A binder for this DUF4145 domain-containing protein from Alteromonadales faces a problem of mixed chemistry. The site is a broad, largely helical surface where aliphatic and aromatic side chains lie among charged ones, so a partner must cover nonpolar patches while leaving nearby charges paired or open to water. The structures and binding effects described here are all computed predictions, not measurements.

Target sequence: MAMMILSKAEIARIQIEKAVYLYAIENNYVCAITLAGAAEELLGNIIKESGGKSVIGEVYEDFLCEYNKFSNFSDDLNTIRNELKHSHKNPNLDHEINIGEDDCVIMLYRALASYAKAVGTPTIKMVACWELLKRKHEKIFPNSKYPTQAC

Starting minibinder, 69 residues: EEDFEIRLLKIVIAEDGTMDPAEFAKAFEFISESAADYFEDFYEMAKKDLFEYLREHWRRRGRRKDKKK

The predicted pose of the binder on its target:
Amino acid sequence: MAMMILSKAEIARIQIEKAVYLYAIENNYVCAITLAGAAEELLGNIIKESGGKSVIGEVYEDFLCEYNKFSNFSDDLNTIRNELKHSHKNPNLDHEINIGEDDCVIMLYRALASYAKAVGTPTIKMVACWELLKRKHEKIFPNSKYPTQAC
Amino acid sequence: EEDFEIRLLKIVIAEDGTMDPAEFAKAFEFISESAADYFEDFYEMAKKDLFEYLREHWRRRGRRKDKKK
């Protein structure tokens, strides 16, 4: 029986496209964040090993007034993802985590942007996801332009 | 629009062999035509939307974190 032979790009694509389905069809935010978060981390590491800056590293440049260290910015962005994979901060089975749709949307945007930066071209499902996200939160993103320098 | 959203959902749920080839080709053509500039600038646009969403989301969450009573 043949084994699956997959590139890192193919792995990330599969993870992101399944995460999109989990979010849009099943409202399964836990699993969607888990898969999109794994893809984003994989792509971000590849980008950094190639000498580039990860997507959250680029976005951090627009939050320098709020965060004087990238690690503090990164920790805040990763709170939910880390709670889904690790228990060292809260090693109690009854510890409750508040997970909202917004947490999933943020992770999906991170993964979509990371895939486009690392691979260069989104898939049609990724474009469809992006349009769904945009329409769902349309009043938050009216005529968007990238911000200039932070502060 | 509902018709546009229904097309988007059909693309999202499509698996190998679940959407007939003509229907898939039509959905792909529609997305490509309506998002041509988006495909070329998708990274920048997705990054911009990520920033805008984070700014709004953290304003809401940051206030909860920083409350002192």

The binder's first helix lies against target A128 and L132, and its second against target I124 and V127. The long third helix runs from target W130 past Y109 to F63. Each candidate carries one or two replacements and is compared with the parent, the best design up to that point.

## Candidate 1: M45Y

M45Y, in the third helix, is predicted to be tolerated, with no real change. Methionine and tyrosine both rest against target W130, so an aromatic ring seems to offer little beyond what the flexible chain supplies. The starting design remains the parent.

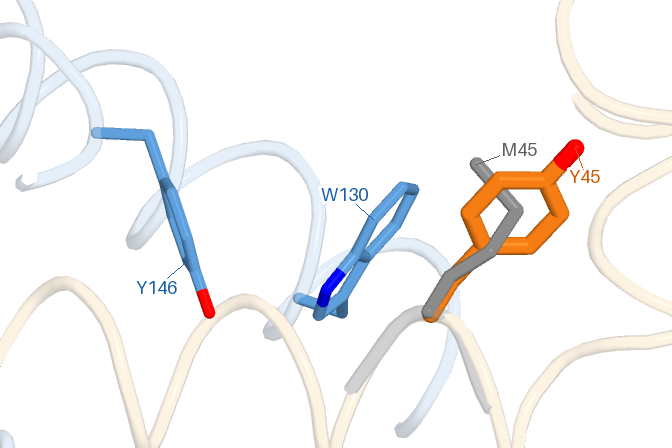
M45Y beside target W130 and Y146, with the old side chain gray, the new one orange and target residues blue. Only one of the repeated predictions is pictured each time, with dashes for its possible hydrogen bonds; the text goes by what most predictions agree on, which may be fewer bonds.

## Candidate 2: E5A and V12P

The first-helix pair E5A and V12P is inferior by the score and is dropped. In the parent, binder E5 only grazes target L132 and R135, while V12 meets target V20. The candidate cannot be placed reliably on the target. Proline lacks a backbone amide hydrogen and may disrupt the helix, though its effect cannot be separated from that of E5A.

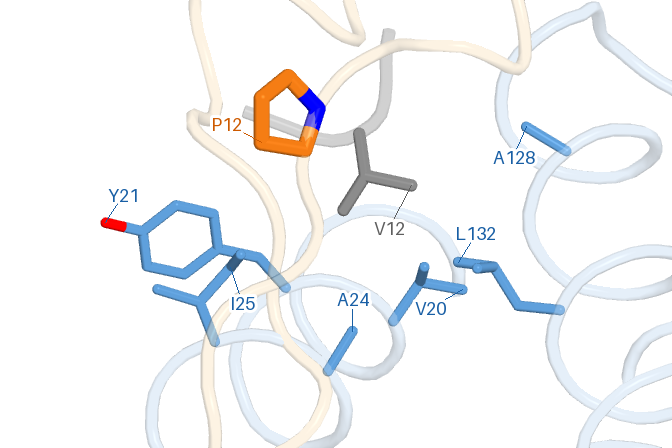
V12P, overlaid on the parent's pose, near target V20, Y21, A128 and L132.

## Candidate 3: A14K and L54Y

With A14K and L54Y, predicted binding is weaker, and neither is kept. At the end of the first helix, position 14 loses its backbone hydrogen bond to target K125, and the lysine merely brushes target R135. In the third helix, tyrosine retains leucine's contacts with target L77 and I106 and adds F63 and R110. The binder shifts, however, and its L8 leaves target A128 and E131, suggesting that local gains come at the expense of the overall fit.

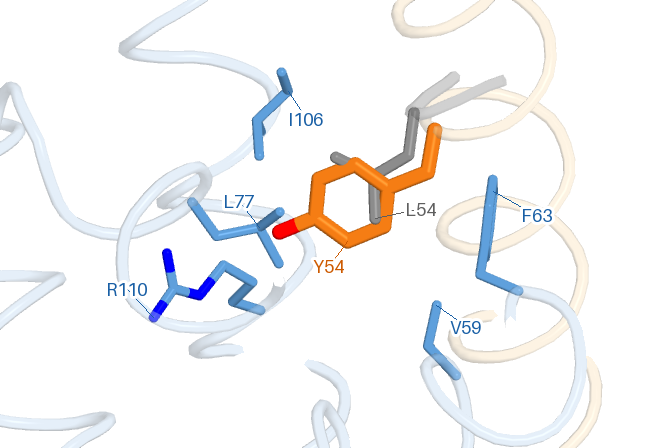
L54Y among target F63, L77, I106 and R110.

## Candidate 4: Y43T and E52Q

Y43T and E52Q, both in the third helix, leave the score about level. Tyrosine hydrogen-bonds to target E58 and covers A113, A116 and K117, whereas the smaller threonine touches K117 and bonds to its backbone. Position 52, previously without a steady partner, reaches target H137. Losses and gains may cancel, and the parent stands.

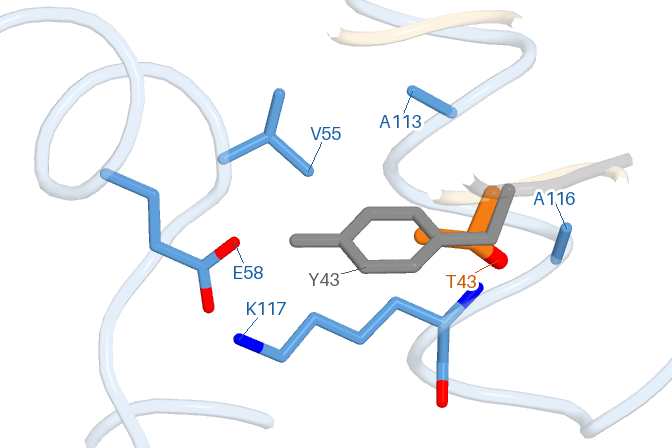
Y43T near target E58, A113, A116 and K117.

## Candidate 5: I11V

Shortening a first-helix side chain by I11V is predicted to be advantageous. Isoleucine touches target I124, K125 and A128, while valine has no lasting contact. Elsewhere on the helix, binder E5 gains a salt bridge to target R135 and binder I6 meets target L132, as binder F4 and L8 give up contacts. Removing one carbon may let the whole helix settle differently. This candidate becomes the parent.

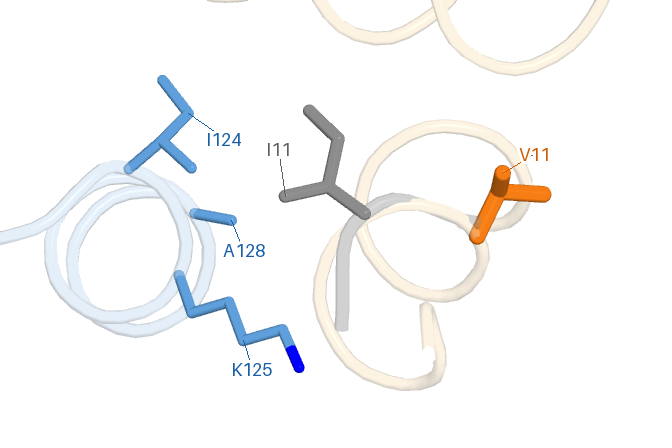
I11V beside target I124, K125 and A128.

## Candidate 6: L9K and H57N

Together, L9K and H57N are predicted to be severely damaging and are discarded. In the parent, binder L9 lies against target A128, E131 and L132, and third-helix H57 against target D102 and I106. No dependable bound arrangement emerges for the candidate. Burying lysine's charge in a mostly nonpolar patch is a plausible cost, but losing the histidine ring may also matter.

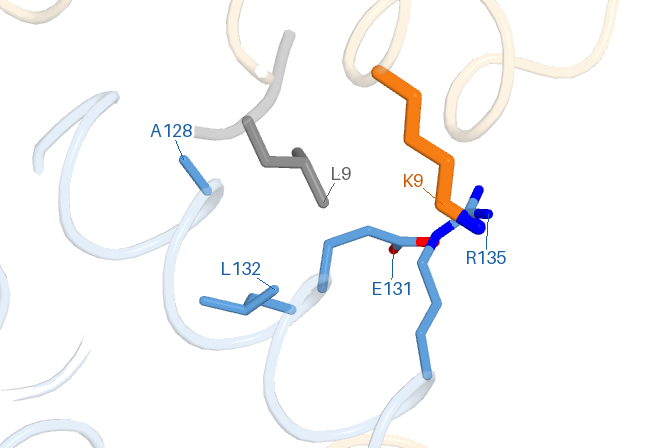
L9K, overlaid on the parent's pose, near target A128, E131, L132 and R135.

## Candidate 7: I13N and E15K

I13N with E15K is far inferior by the score, so the parent is retained. Binder I13 fills a hydrophobic patch formed by target V20, Y21, A24, A128 and C129, of which asparagine keeps only Y21. In the following loop, position 15 loses its backbone hydrogen bond to target K125. A polar amide in that patch and a positive charge near the target lysine could both contribute.

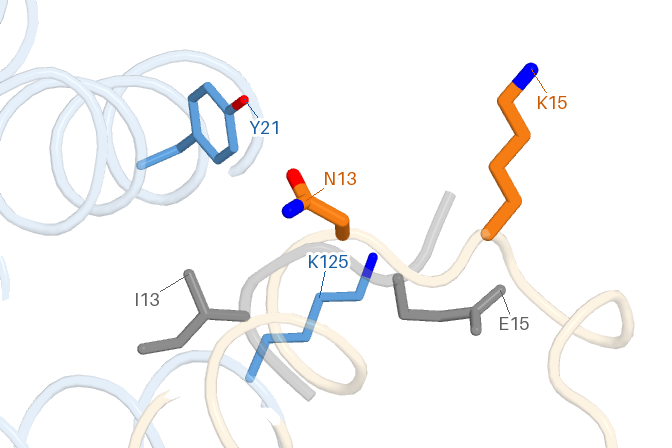
I13N and E15K near target Y21 and K125, with the parent overlaid on the new pose.

## Candidate 8: L9V and A46Y

Combining L9V and A46Y makes predicted binding much weaker, and both are set aside. Valine still reaches target A128 and L132 but loses E131. In the third helix, alanine touches only target A113, while tyrosine also extends to L112, A116, P122 and W130. Binder F39 meanwhile loses target P122 and I124. The large ring may crowd its neighbours, and the shorter residue at position 9 may add to the cost.

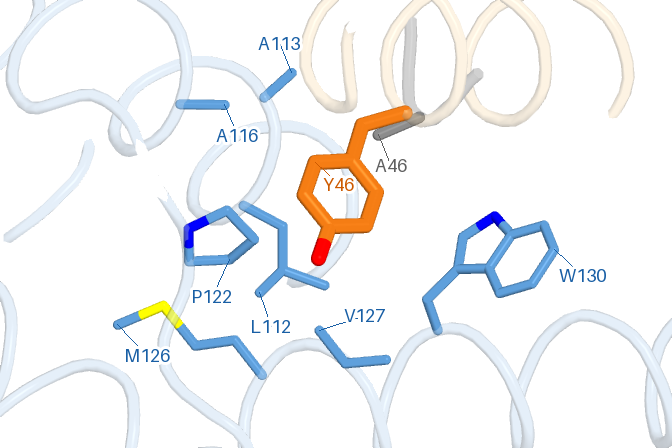
A46Y among target L112, A113, A116, P122 and W130.

## Candidate 9: F28Y and K47G

The pair F28Y and K47G is predicted to be damaging and is not carried forward. Either ring at second-helix position 28 contacts target I124. Glycine removes the salt bridge from binder K47 to target E58, and binder R55 also loses its polar links to target D62 and E66. Lost charge pairing and a more flexible third helix are likely causes, although neither replacement is tested alone.

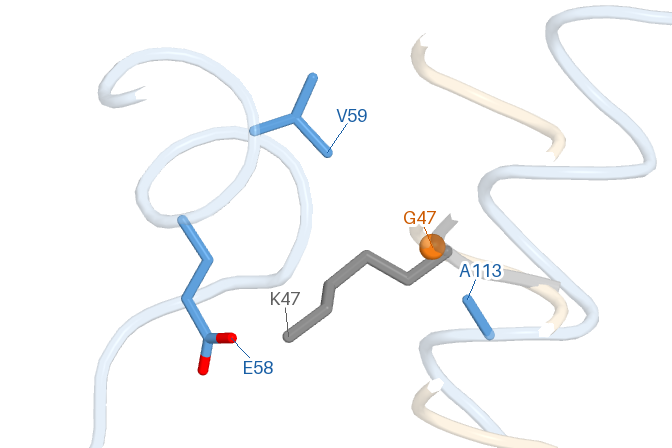
K47G near target E58, V59 and A113.

## Candidate 10: L9Q

L9Q alone gives much weaker predicted binding, and leucine stays. Of leucine's target partners A128, E131 and L132, glutamine holds only L132. Binder E5 trades its salt bridge with target R135 for one with K139, and binder I6 leaves target L132. Glutamine is similar in size to leucine, which suggests that this position needs nonpolar character to seat the first helix.

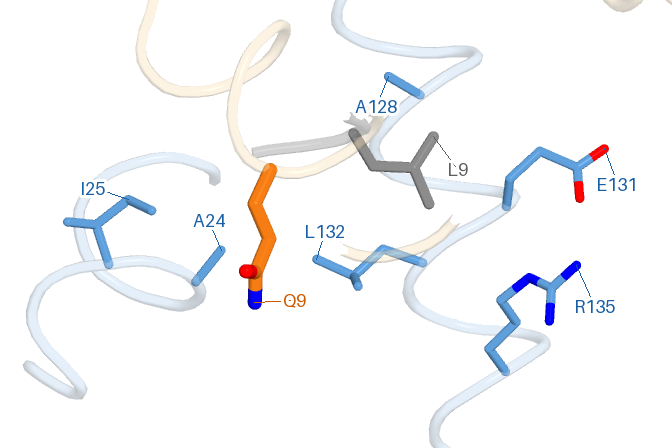
L9Q beside target A128, E131, L132 and R135.

## Candidate 11: R60M

Late in the third helix, R60M is about equal to the parent by the score and is not adopted. Both side chains lean on target F141, a contact that apparently needs no positive charge.

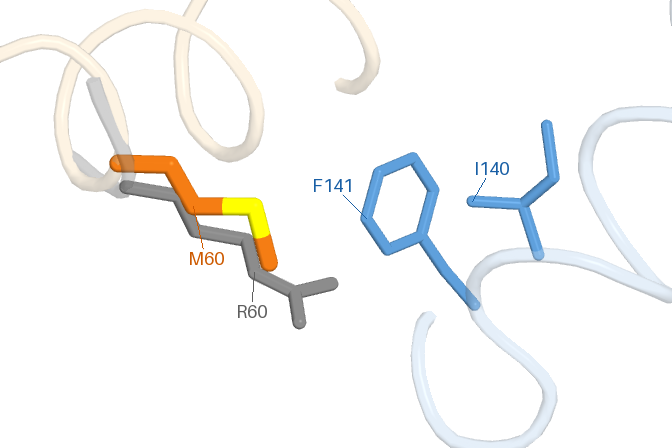
R60M beside target I140 and F141.

## Candidate 12: E1D and Y38F

E1D and Y38F leave predicted binding essentially unchanged, and the parent stands. Neither acid at the binder's N-terminus engages the target steadily. In the second helix, phenylalanine preserves the contact with target W130 but loses E131, implying that the ring matters more than the hydroxyl in this parent.

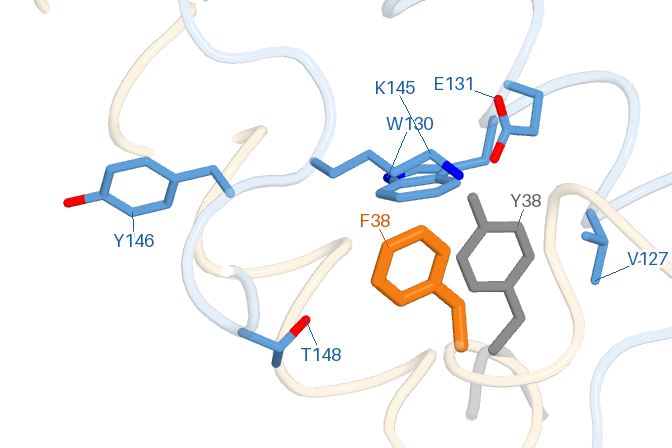
Y38F near target V127, W130 and E131.

## Candidate 13: F42P and F51I

F42P with F51I, both in the third helix, is superior by the score and becomes the parent. Proline keeps target A116, P122 and W130 while giving up L112, M126 and V127. Isoleucine retains target D62 and F63 and adds V59. Position 42 lies near the start of its helix, where proline is readily accommodated, and the branched isoleucine may fit its patch more closely. Either could account for the gain.

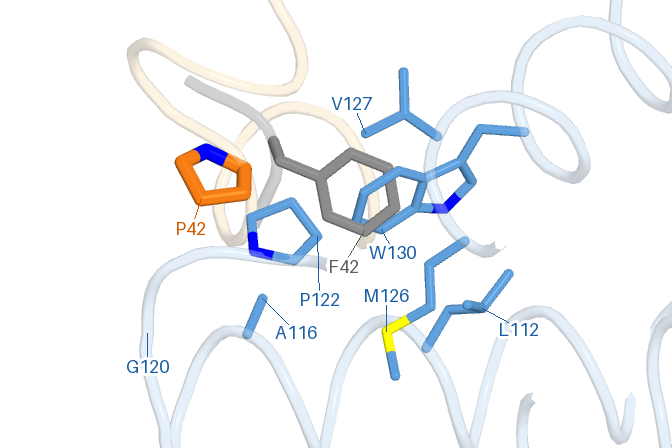
F42P among target L112, A116, P122, V127 and W130.

## Candidate 14: D49L

The third-helix replacement D49L is predicted to be tolerated, without benefit, so aspartate remains. Leucine forfeits the salt bridge to target K134 but still touches that residue and Y109, and adds W130. Nonpolar contact may roughly repay the lost ion pair.

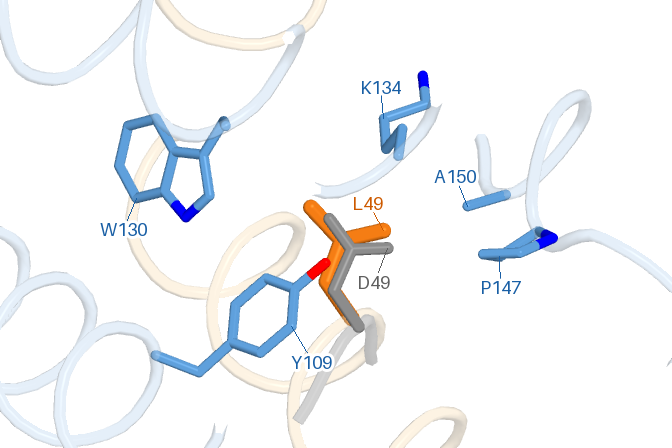
D49L beside target Y109, W130 and K134.

## Candidate 15: E15V and R60Q

With E15V and R60Q, the candidate is inferior by the score and is dropped. Valine preserves the loop's backbone hydrogen bond to target K125, but removes a negative charge near that lysine. Glutamine leaves target F141 to hydrogen-bond with D102, while binder Y53 loses its own bond to that aspartate. New polar links form nearby, including binder H57 to target D103, but seem not to make up the difference.

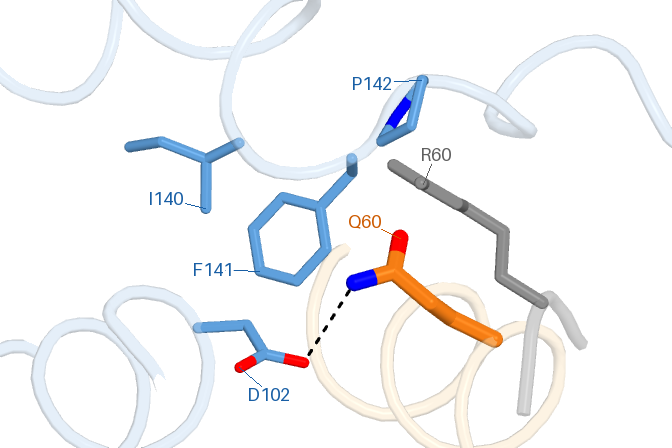
R60Q near target D102, I140 and F141.

## Candidate 16: S34R and R61K

S34R and R61K together give stronger predicted binding, and both are kept. In the second helix, serine scarcely reaches target E131 and R135, and arginine brings a like charge close to R135. In the third, lysine loses arginine's salt bridge to target D103. These direct contacts do not explain the gain. It may arise indirectly, since binder Y38 now hydrogen-bonds to target E131 and binder I6 reaches target R135.

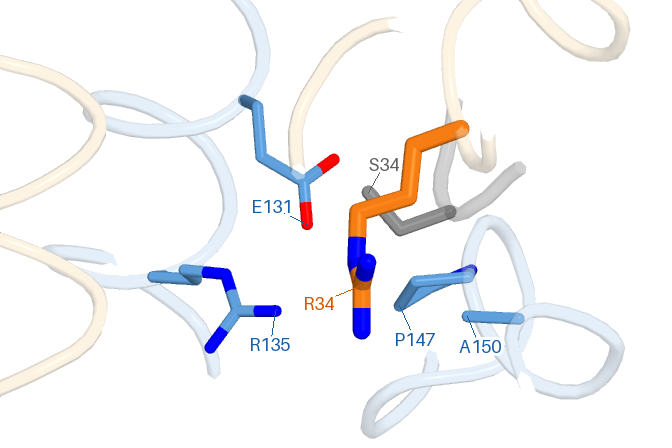
S34R near target E131, R135, P147 and A150.

## What the target wants

Candidate 16 is the best design overall. It carries I11V, S34R, F42P, F51I and R61K, is far superior to the start by the score, and has a confidently predicted interface.

Final sequence: EEDFEIRLLKVVIAEDGTMDPAEFAKAFEFISERAADYFEDPYEMAKKDLIEYLREHWRRKGRRKDKKK

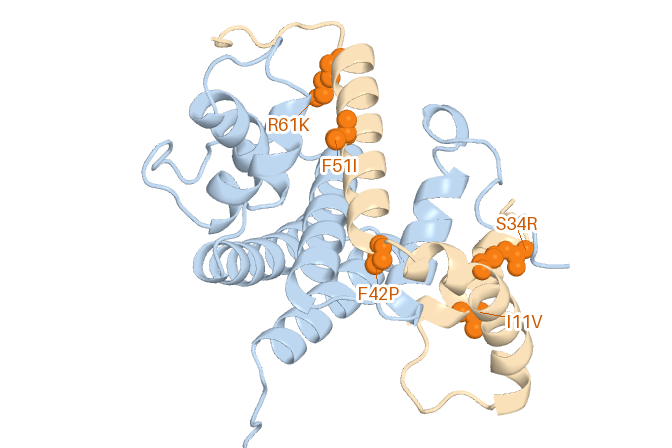
The final complex, with the target pale blue, the binder pale orange and side chains that differ from the start as orange spheres.

On the binder's first helix, the predictions favor nonpolar side chains facing target Y21, A128 and L132. Leucine at position 9 has the clearest support, and isoleucine at 13 is supported by a paired replacement. Valine is preferred to isoleucine at 11. In the second helix, the rings of Y38 and F39 cover the surface around target V127.

On the third helix, the favored design sets compact P42 and A46 against target W130, and aliphatic L50, I51 and L54 across target V59, F63 and I106. Binder Y53 and W58 occupy aromatic-rich patches around target Y109 and F73 respectively, though neither is varied. Binder K47, D49 and R55 pair with the charges of target E58, K134 and E66. Binder positions 45, 49 and 60 each accept a different, largely nonpolar side chain with little predicted effect.

The predictions argue against a polar residue at binder position 9. Less certainly, because the replacements come in pairs, they also disfavor polarity at 13, proline within the first helix, bulky rings at 46 or 54, and glycine at 47. They favor side chains that let the helices sit well together, even when an individual residue touches less of the target.